# Mutating a nanobody against a META domain-containing protein

The target was a META domain-containing protein from Alphaproteobacteria.

Target sequence: MRLLLLIPALAILGYCKDETVTGHGGADVIWRLAAIDNVPFTADASLWFPEEGVIAGAAPCNRFTARQAAPYPWFHAEAITVGDAACPQLEAEAQFLGTLADMTLVEVIGPVMILSTETGREMVFQAGK

Starting nanobody, numbered sequentially along the chain: QVQLQESGGGLVQAGGSLRLSCAASGSKFRFYAMDWDRQAPGKQRELVATIEPNDYENYADSVKGRFTISRDNAKNTVYLQMNSLKPEDTAVYYCNAEYLLPGGLTLQYWGQGTQVTVSS

Backbone model:
């Protein structure tokens, strides 16, 4: 009877699980944007998941943050906040952040992360060093 | 909380070189932007170099081509290689870690500094 009381307590402790992409292979990696819709992205853009519910990153000109609480395999980059520095790659930055804001699905396959929409838009990221 | 400890400072002749190190505690080092700042006597602290989590480097104009910032995520350490040192590089050098927060704010953590003195 005493052993049965310990099992429920251990089961309760095991339910503290991150359901977002961060808990499904997204963590501990700097994700570098390689392509949007099969077109190589030549400016530099990166993002990472430093903790549950958070996106941080480097757009081509500015640092940015966003919130991401959708459970895997869903994705929403919400409340994107970006700096206001000007640089020659602002058009690429707008493309990156604008496309990121539209993504609704995420898949992590080893060193590759794919964001996509149901309409066939996609962003392909590769794991950095 | 991050603890930062600088080392490698000292006295060097003009034209010489030094390598500064900054060891960081904690588990999220790879997500910090790491900075070297310096403060000369009677002057305000100035940013010298930054290395981003994606390894992008930025430098103050006064040190471009002479100083190189680098990081080793496996060792939780950032470095500043200082070449062609000039007397005006004399300062206390500080390691700084920046952590991005939602809403565009940053947390900053500072080391205690290491003295670099460049003599003629």
């Amino acid at each position: 009877m005493r052993l049965l009381l310990l099992i429920p307590a251990l089961a309760i402790l095991g339910y503290c699980k991150d359901e977002t992409v961060t808990g499904h292979g997204g963590a501990d990696v700097i994700w570098r944007l390689a392509a949007i819709d099969n077109v190589p992205f030549t400016a530099d853009a990166s993002l990472w998941f430093p903790e549950e519910g958070v996106i941080a990153g480097a757009a081509p000109c500015n640092r940015f943050t966003a919130r991401q609480a959708a459970p895997y395999p869903w994705f929403h980059a919400e409340a994107i906040t970006v700096g206001d520095a000007a640089c020659p790659q602002l058009e690429a930055e707008a493309q990156f952040l604008g496309t990121l804001a539209d993504m609704t699905l995420v898949e992590v396959i080893g060193p590759v992360m794919i964001l996509s929409t149901e309409t066939g838009r996609e962003m392909v990221f590769q794991a950095g060093k | 909380q991050v603890q930062l400890q600088e080392s490698g400072g000292g006295l060097v002749q003009a034209g010489g070189s030094l390598r500064l190190s900054c060891a960081a505690s904690g588990s999220k080092f790879r997500f910090y932007a790491m900075d070297w700042d310096r403060q000369a006597p009677g002057k305000q602290r100035e940013l010298v170099a930054t290395i981003e989590p994606n390894d992008y480097e930025n430098y103050a104009d006064s040190v471009k081509g002479r100083f190189t910032i680098s990081r080793d995520n496996a060792k939780n350490t950032v470095y500043l290689q200082m070449n062609s040192l000039k007397p005006e590089d004399t300062a206390v050098y500080y390691c700084n870690a920046e952590y991005l927060l939602p809403g565009g704010l940053t947390l900053q953590y500072w080391g205690q500094g290491t003295q670099v003195t460049v003599s003629s």

All structures and outcomes here were computed, and none was confirmed by experiment.

## 1. Y99->K

Y99->K, in the binder's CDR3, was predicted to reduce binding. The tyrosine had rested against target P50, whereas lysine only brushed the neighboring E51. Binder L101 gained a backbone hydrogen bond with target T65, but the salt bridges from binder K28 to target E51 and binder D55 to target R32 disappeared. An aromatic ring probably suited the proline's nonpolar surface better. The starting design remained the current lead.

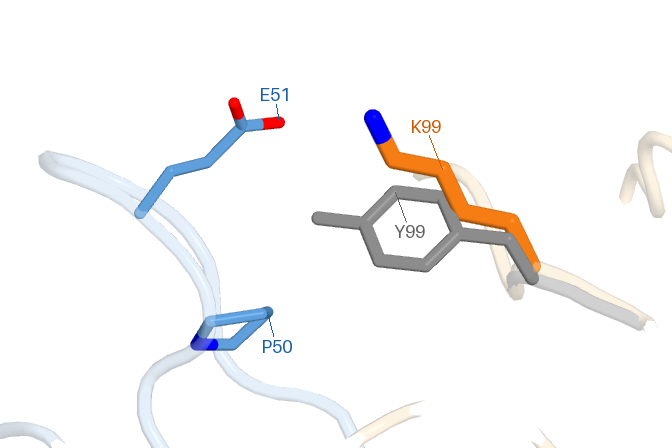
Y99->K near target P50 and E51, with the old side chain gray, the new one orange and target residues blue. These views use one predicted model apiece and draw its polar contacts as dashes; the description keeps to bonds found in a majority of the models.

## 2. E98->K

The CDR3 mutant E98->K appeared to be a much weaker binder in the model. Glutamate had formed a salt bridge with R63 on a target strand, and lysine found no lasting partner. The reversal likely replaced attraction with repulsion between positive charges. It was dropped.

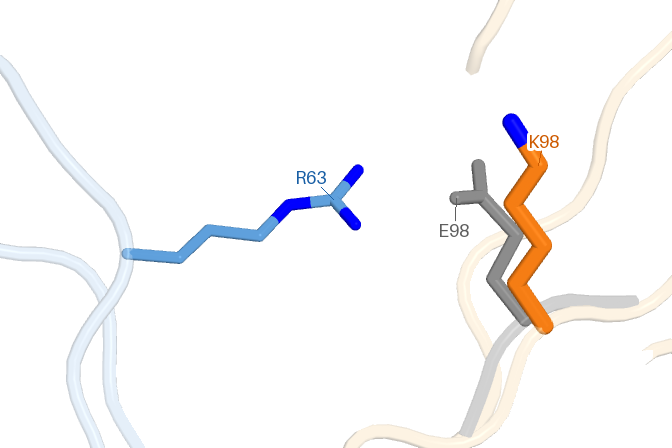
E98->K beside target R63.

## 3. A33->G and G103->T

A33->G in CDR1, together with G103->T in CDR3, strongly disfavored predicted binding. Position 33 lost its slight contact with target R63. Position 103 lost its backbone hydrogen bond with target T65 and merely grazed T65 and T81, while binder P102 took up a backbone bond with T65. Binder R30 also shifted from target D28 to I30. Neither mutation could be blamed individually, and neither was kept.

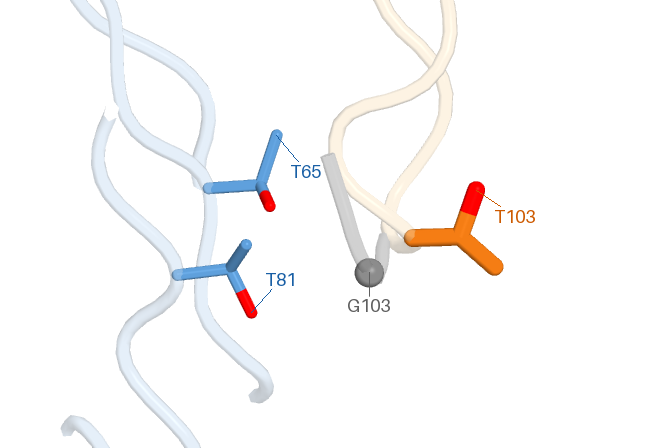
G103->T near target T65 and T81.

## 4. R30->Q

Introduced into the current lead, R30->Q produced no net change in predicted binding. This CDR1 arginine had lain against target D28 and hydrogen-bonded to the backbones of D28 and K129. Glutamine kept a hydrogen bond with D28, though binder Y99 slipped off target P50. A neutral polar group seemed sufficient here, but the lead kept its arginine.

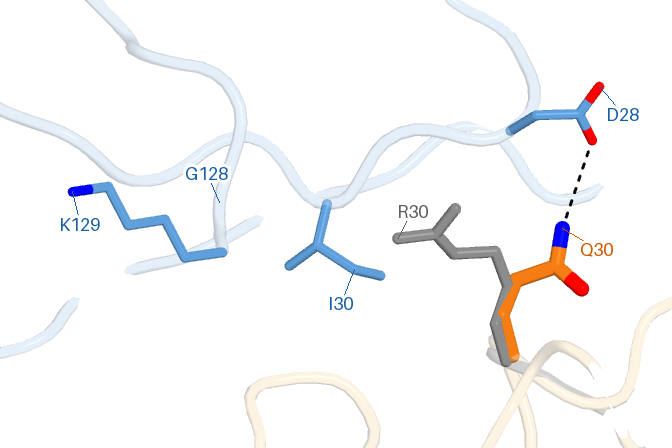
R30->Q among target D28, I30 and K129.

## 5. A33->I

Bearing A33->I, the binder was expected to hold the target more strongly. Alanine had hardly reached target R63, while isoleucine settled against it. Arginine has a hydrocarbon stem beneath its charged tip, which a larger nonpolar neighbor could plausibly cover. Binder Y99 also gained a hydrogen bond with target E51, and the backbone bond with target T65 passed from binder G103 to L101. This mutant became the current lead.

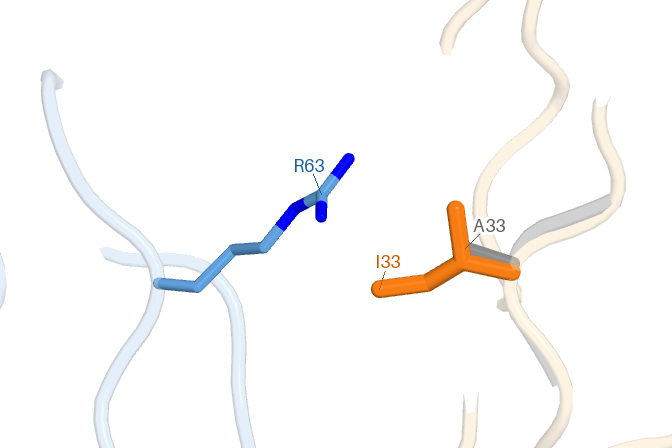
A33->I beside target R63.

## 6. N54->K

With N54->K in CDR2, the binder fell far behind the current lead in the prediction. Asparagine had made a backbone hydrogen bond with target R32 and nestled against S46, both on strands. The mutant could not be placed reliably on the target, so its contacts were unknown. A long, positive side chain may have fitted poorly so near R32. The lead kept N54.

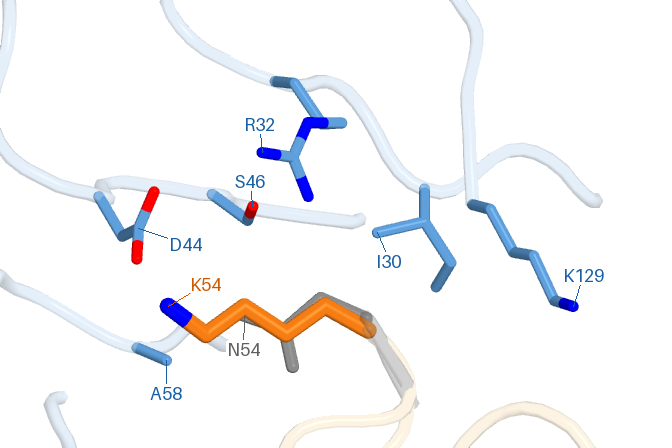
N54->K near target R32 and S46.

## 7. P102->E

For P102->E in CDR3, the predicted effect on binding was about nil. Glutamate lay against target V54 and R67, just as proline had. Binder G103 regained its backbone bond with target T65, while binder Y99 lost its hydrogen bond with target E51. The proline ring was apparently not essential, but the lead stayed unchanged.

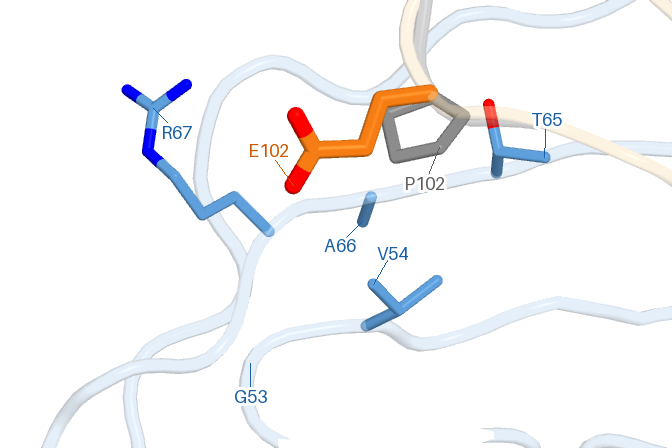
P102->E beside target V54 and R67.

## 8. D55->G

The CDR2 mutant D55->G seemed no different as a binder when modelled. Aspartate had formed a salt bridge with target R32, which glycine scarcely contacted. Exposed salt bridges can contribute little because water competes for both charges, and that may have applied here. Unlike the charge at binder position 98, this one looked dispensable, although the lead retained it.

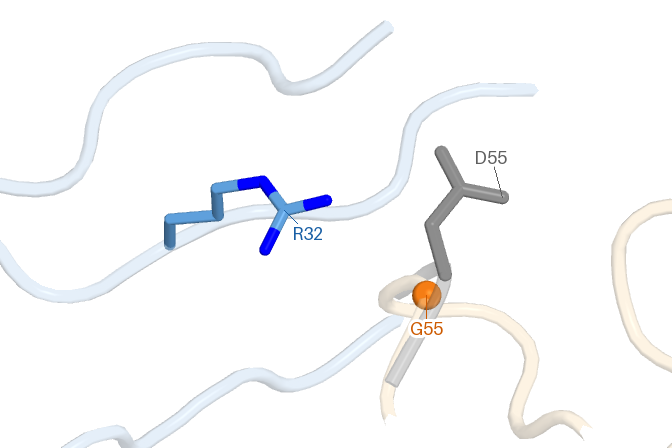
D55->G beside target R32.

## 9. F31->I

F31->I in CDR1 heavily disfavored binding in the prediction. Phenylalanine had sat against a nonpolar patch formed by target I30, W48 and P50. With isoleucine, no dependable arrangement of the complex emerged. Since both residues are hydrophobic, the patch probably needed the reach and flat face of the ring. F31 stayed.

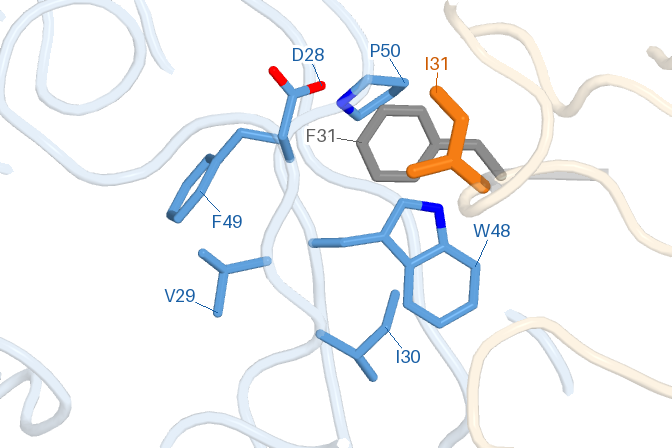
F31->I among target I30, W48 and P50.

## 10. R30->Y and G103->I

Introduced together, R30->Y and G103->I produced a large loss in predicted binding. In the lead, binder R30 had hydrogen-bonded to the backbones of target D28 and K129, and binder G103 had lightly touched target T65 and T81. The mutant's position on the target was too uncertain to show new contacts. Either substitution might have fitted badly, and both were discarded.

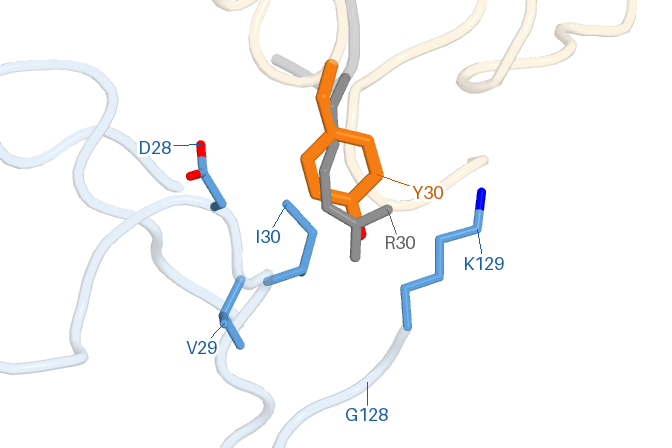
R30->Y near target D28, I30 and K129.

## 11. P102->Y

Carrying P102->Y, the binder was predicted to bind less strongly. Tyrosine kept the contacts with target V54 and R67 and extended to A66 and A79. However, binder Y99 lost its hydrogen bond with target E51, and binder L101 lost its backbone bond with target T65. Glutamate had been tolerated here despite also losing the E51 bond, so the bulky ring may have done its harm by displacing CDR3 along the T65 strand. The lead kept P102.

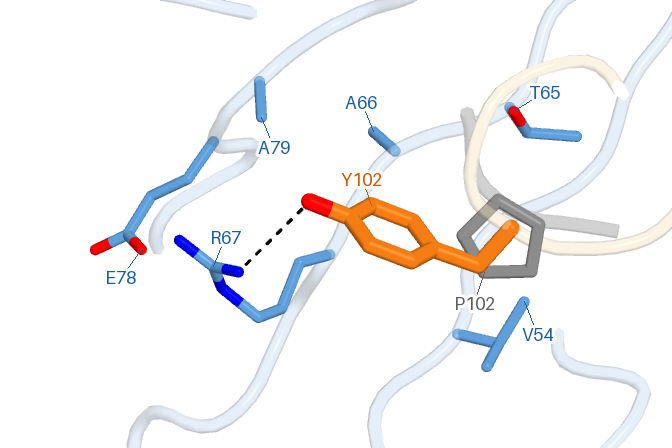
P102->Y near target V54, A66, R67 and A79.

## 12. Y56->R

With Y56->R in CDR2, the binder outperformed the current lead in the model. Tyrosine had contacted target D44 in the starting design but had no consistent partner in the lead. Arginine hydrogen-bonded to the backbones of target D44, A59 and P60, all in loops. Its length and hydrogen-bond donors likely suited the carbonyl oxygens available there. This mutant, which also carried I33, became the current lead.

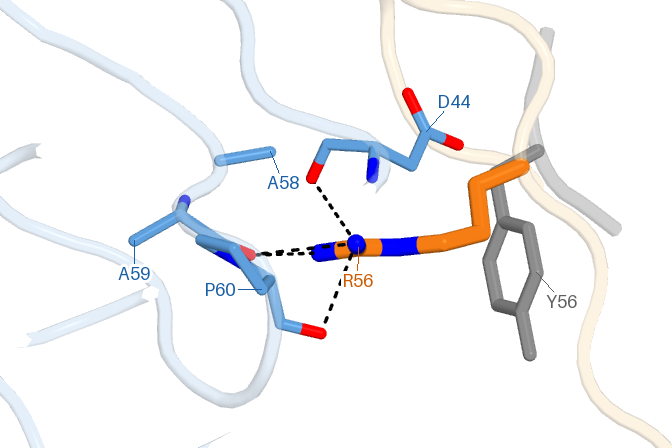
Y56->R near target D44, A59 and P60.

## 13. N54->Y

The computed verdict on N54->Y was reduced binding. Tyrosine leaned against target I30, R32 and G128 but gave up asparagine's backbone bond with R32 and its contact with S46. Binder K28 recovered its salt bridge with target E51, and binder R56 met target D44. Meanwhile, binder D55 lost its bridge to target R32, and binder Y99 its bond with E51. Together with the lysine result, this suggested that the site preferred a compact residue. N54 stayed.

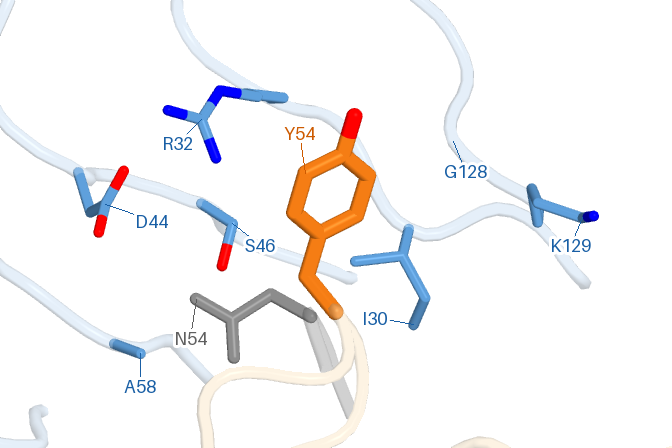
N54->Y among target I30, R32, S46 and G128.

## 14. E52->L and L107->D

The mutant combining E52->L in CDR2 with L107->D in CDR3 appeared to be a stronger binder when modelled. Leucine gave up glutamate's salt bridge with target R63 and only skimmed A58 and R63. Position 107 had no persistent target contact before or after, so the mutated residues' own contacts did not explain the gain. Elsewhere, binder K28 formed a salt bridge with target E51, binder R56 formed one with target D44, and binder N54 hydrogen-bonded to target S46. Neither mutation could be credited alone, and both entered the current lead.

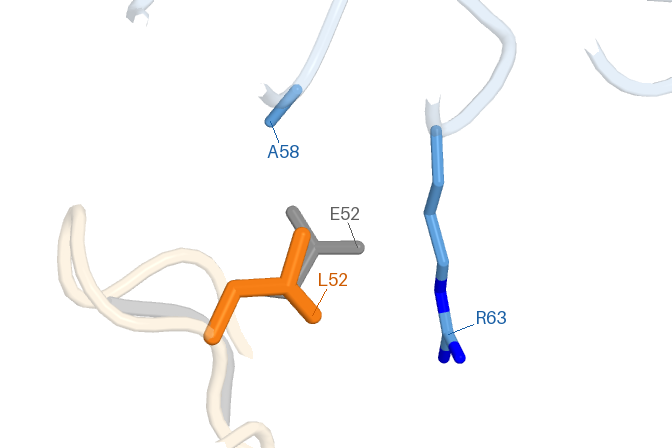
E52->L near target A58 and R63.

## 15. G103->V

G103->V in CDR3 disfavored predicted binding. Glycine had only grazed target T65 and T81, whereas valine pressed against T81. Binder Y99 gained a hydrogen bond to the backbone of target P50, and binder P102 met T65. However, binder L100 lost contact with target R63, and binder L101 lost its backbone bond with T65. A branched side chain probably disturbed a loop shape that glycine allowed, which would also fit the double mutants containing threonine or isoleucine here. The mutation was dropped.

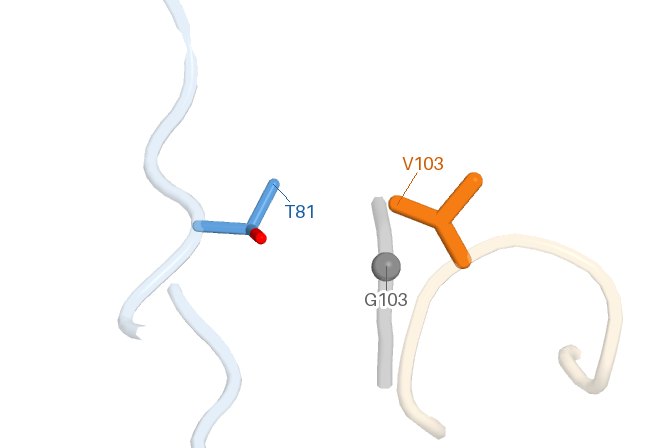
G103->V beside target T81.

## The final design

The best design overall was mutant 14, carrying A33->I, E52->L, Y56->R and L107->D. It was predicted to bind far better than the starting nanobody, with a confidently modelled interface.

Final sequence: QVQLQESGGGLVQAGGSLRLSCAASGSKFRFYIMDWDRQAPGKQRELVATILPNDRENYADSVKGRFTISRDNAKNTVYLQMNSLKPEDTAVYYCNAEYLLPGGLTDQYWGQGTQVTVSS

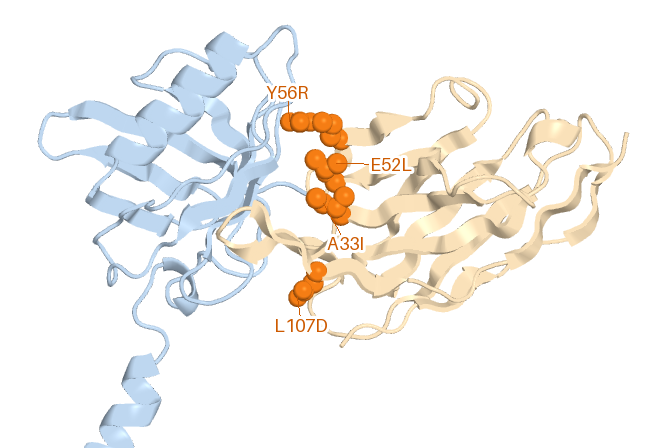
The final complex, with the target pale blue, the binder pale orange and side chains that differ from the start as orange spheres.

## What this target wants from a binder

The predictions favored an aromatic ring at binder position 31, against target I30, W48 and P50, and tyrosine over lysine at 99, beside P50 and E51. Around target R63, they favored an acidic residue at binder 98 and a nonpolar one such as isoleucine at 33. Binder L100 also lay against R63, with L101 bonded through the backbone to target T65, though neither was mutated.

In CDR2, the models preferred compact, polar asparagine at 54, near target R32 and S46, and arginine at 56, reaching target D44 and A59. Leucine at 52 and aspartate at 107 were supported only as a pair. There was room for glutamine at binder 30, glycine at 55 or glutamate at 102.

The predictions argued against a positive charge at binder 98, losing the ring at 31 or 99, long or bulky residues at 54, tyrosine at 102, and a branched residue in place of G103. Added contact did not appear to pay when it cost the backbone hydrogen bonds with target R32 or T65.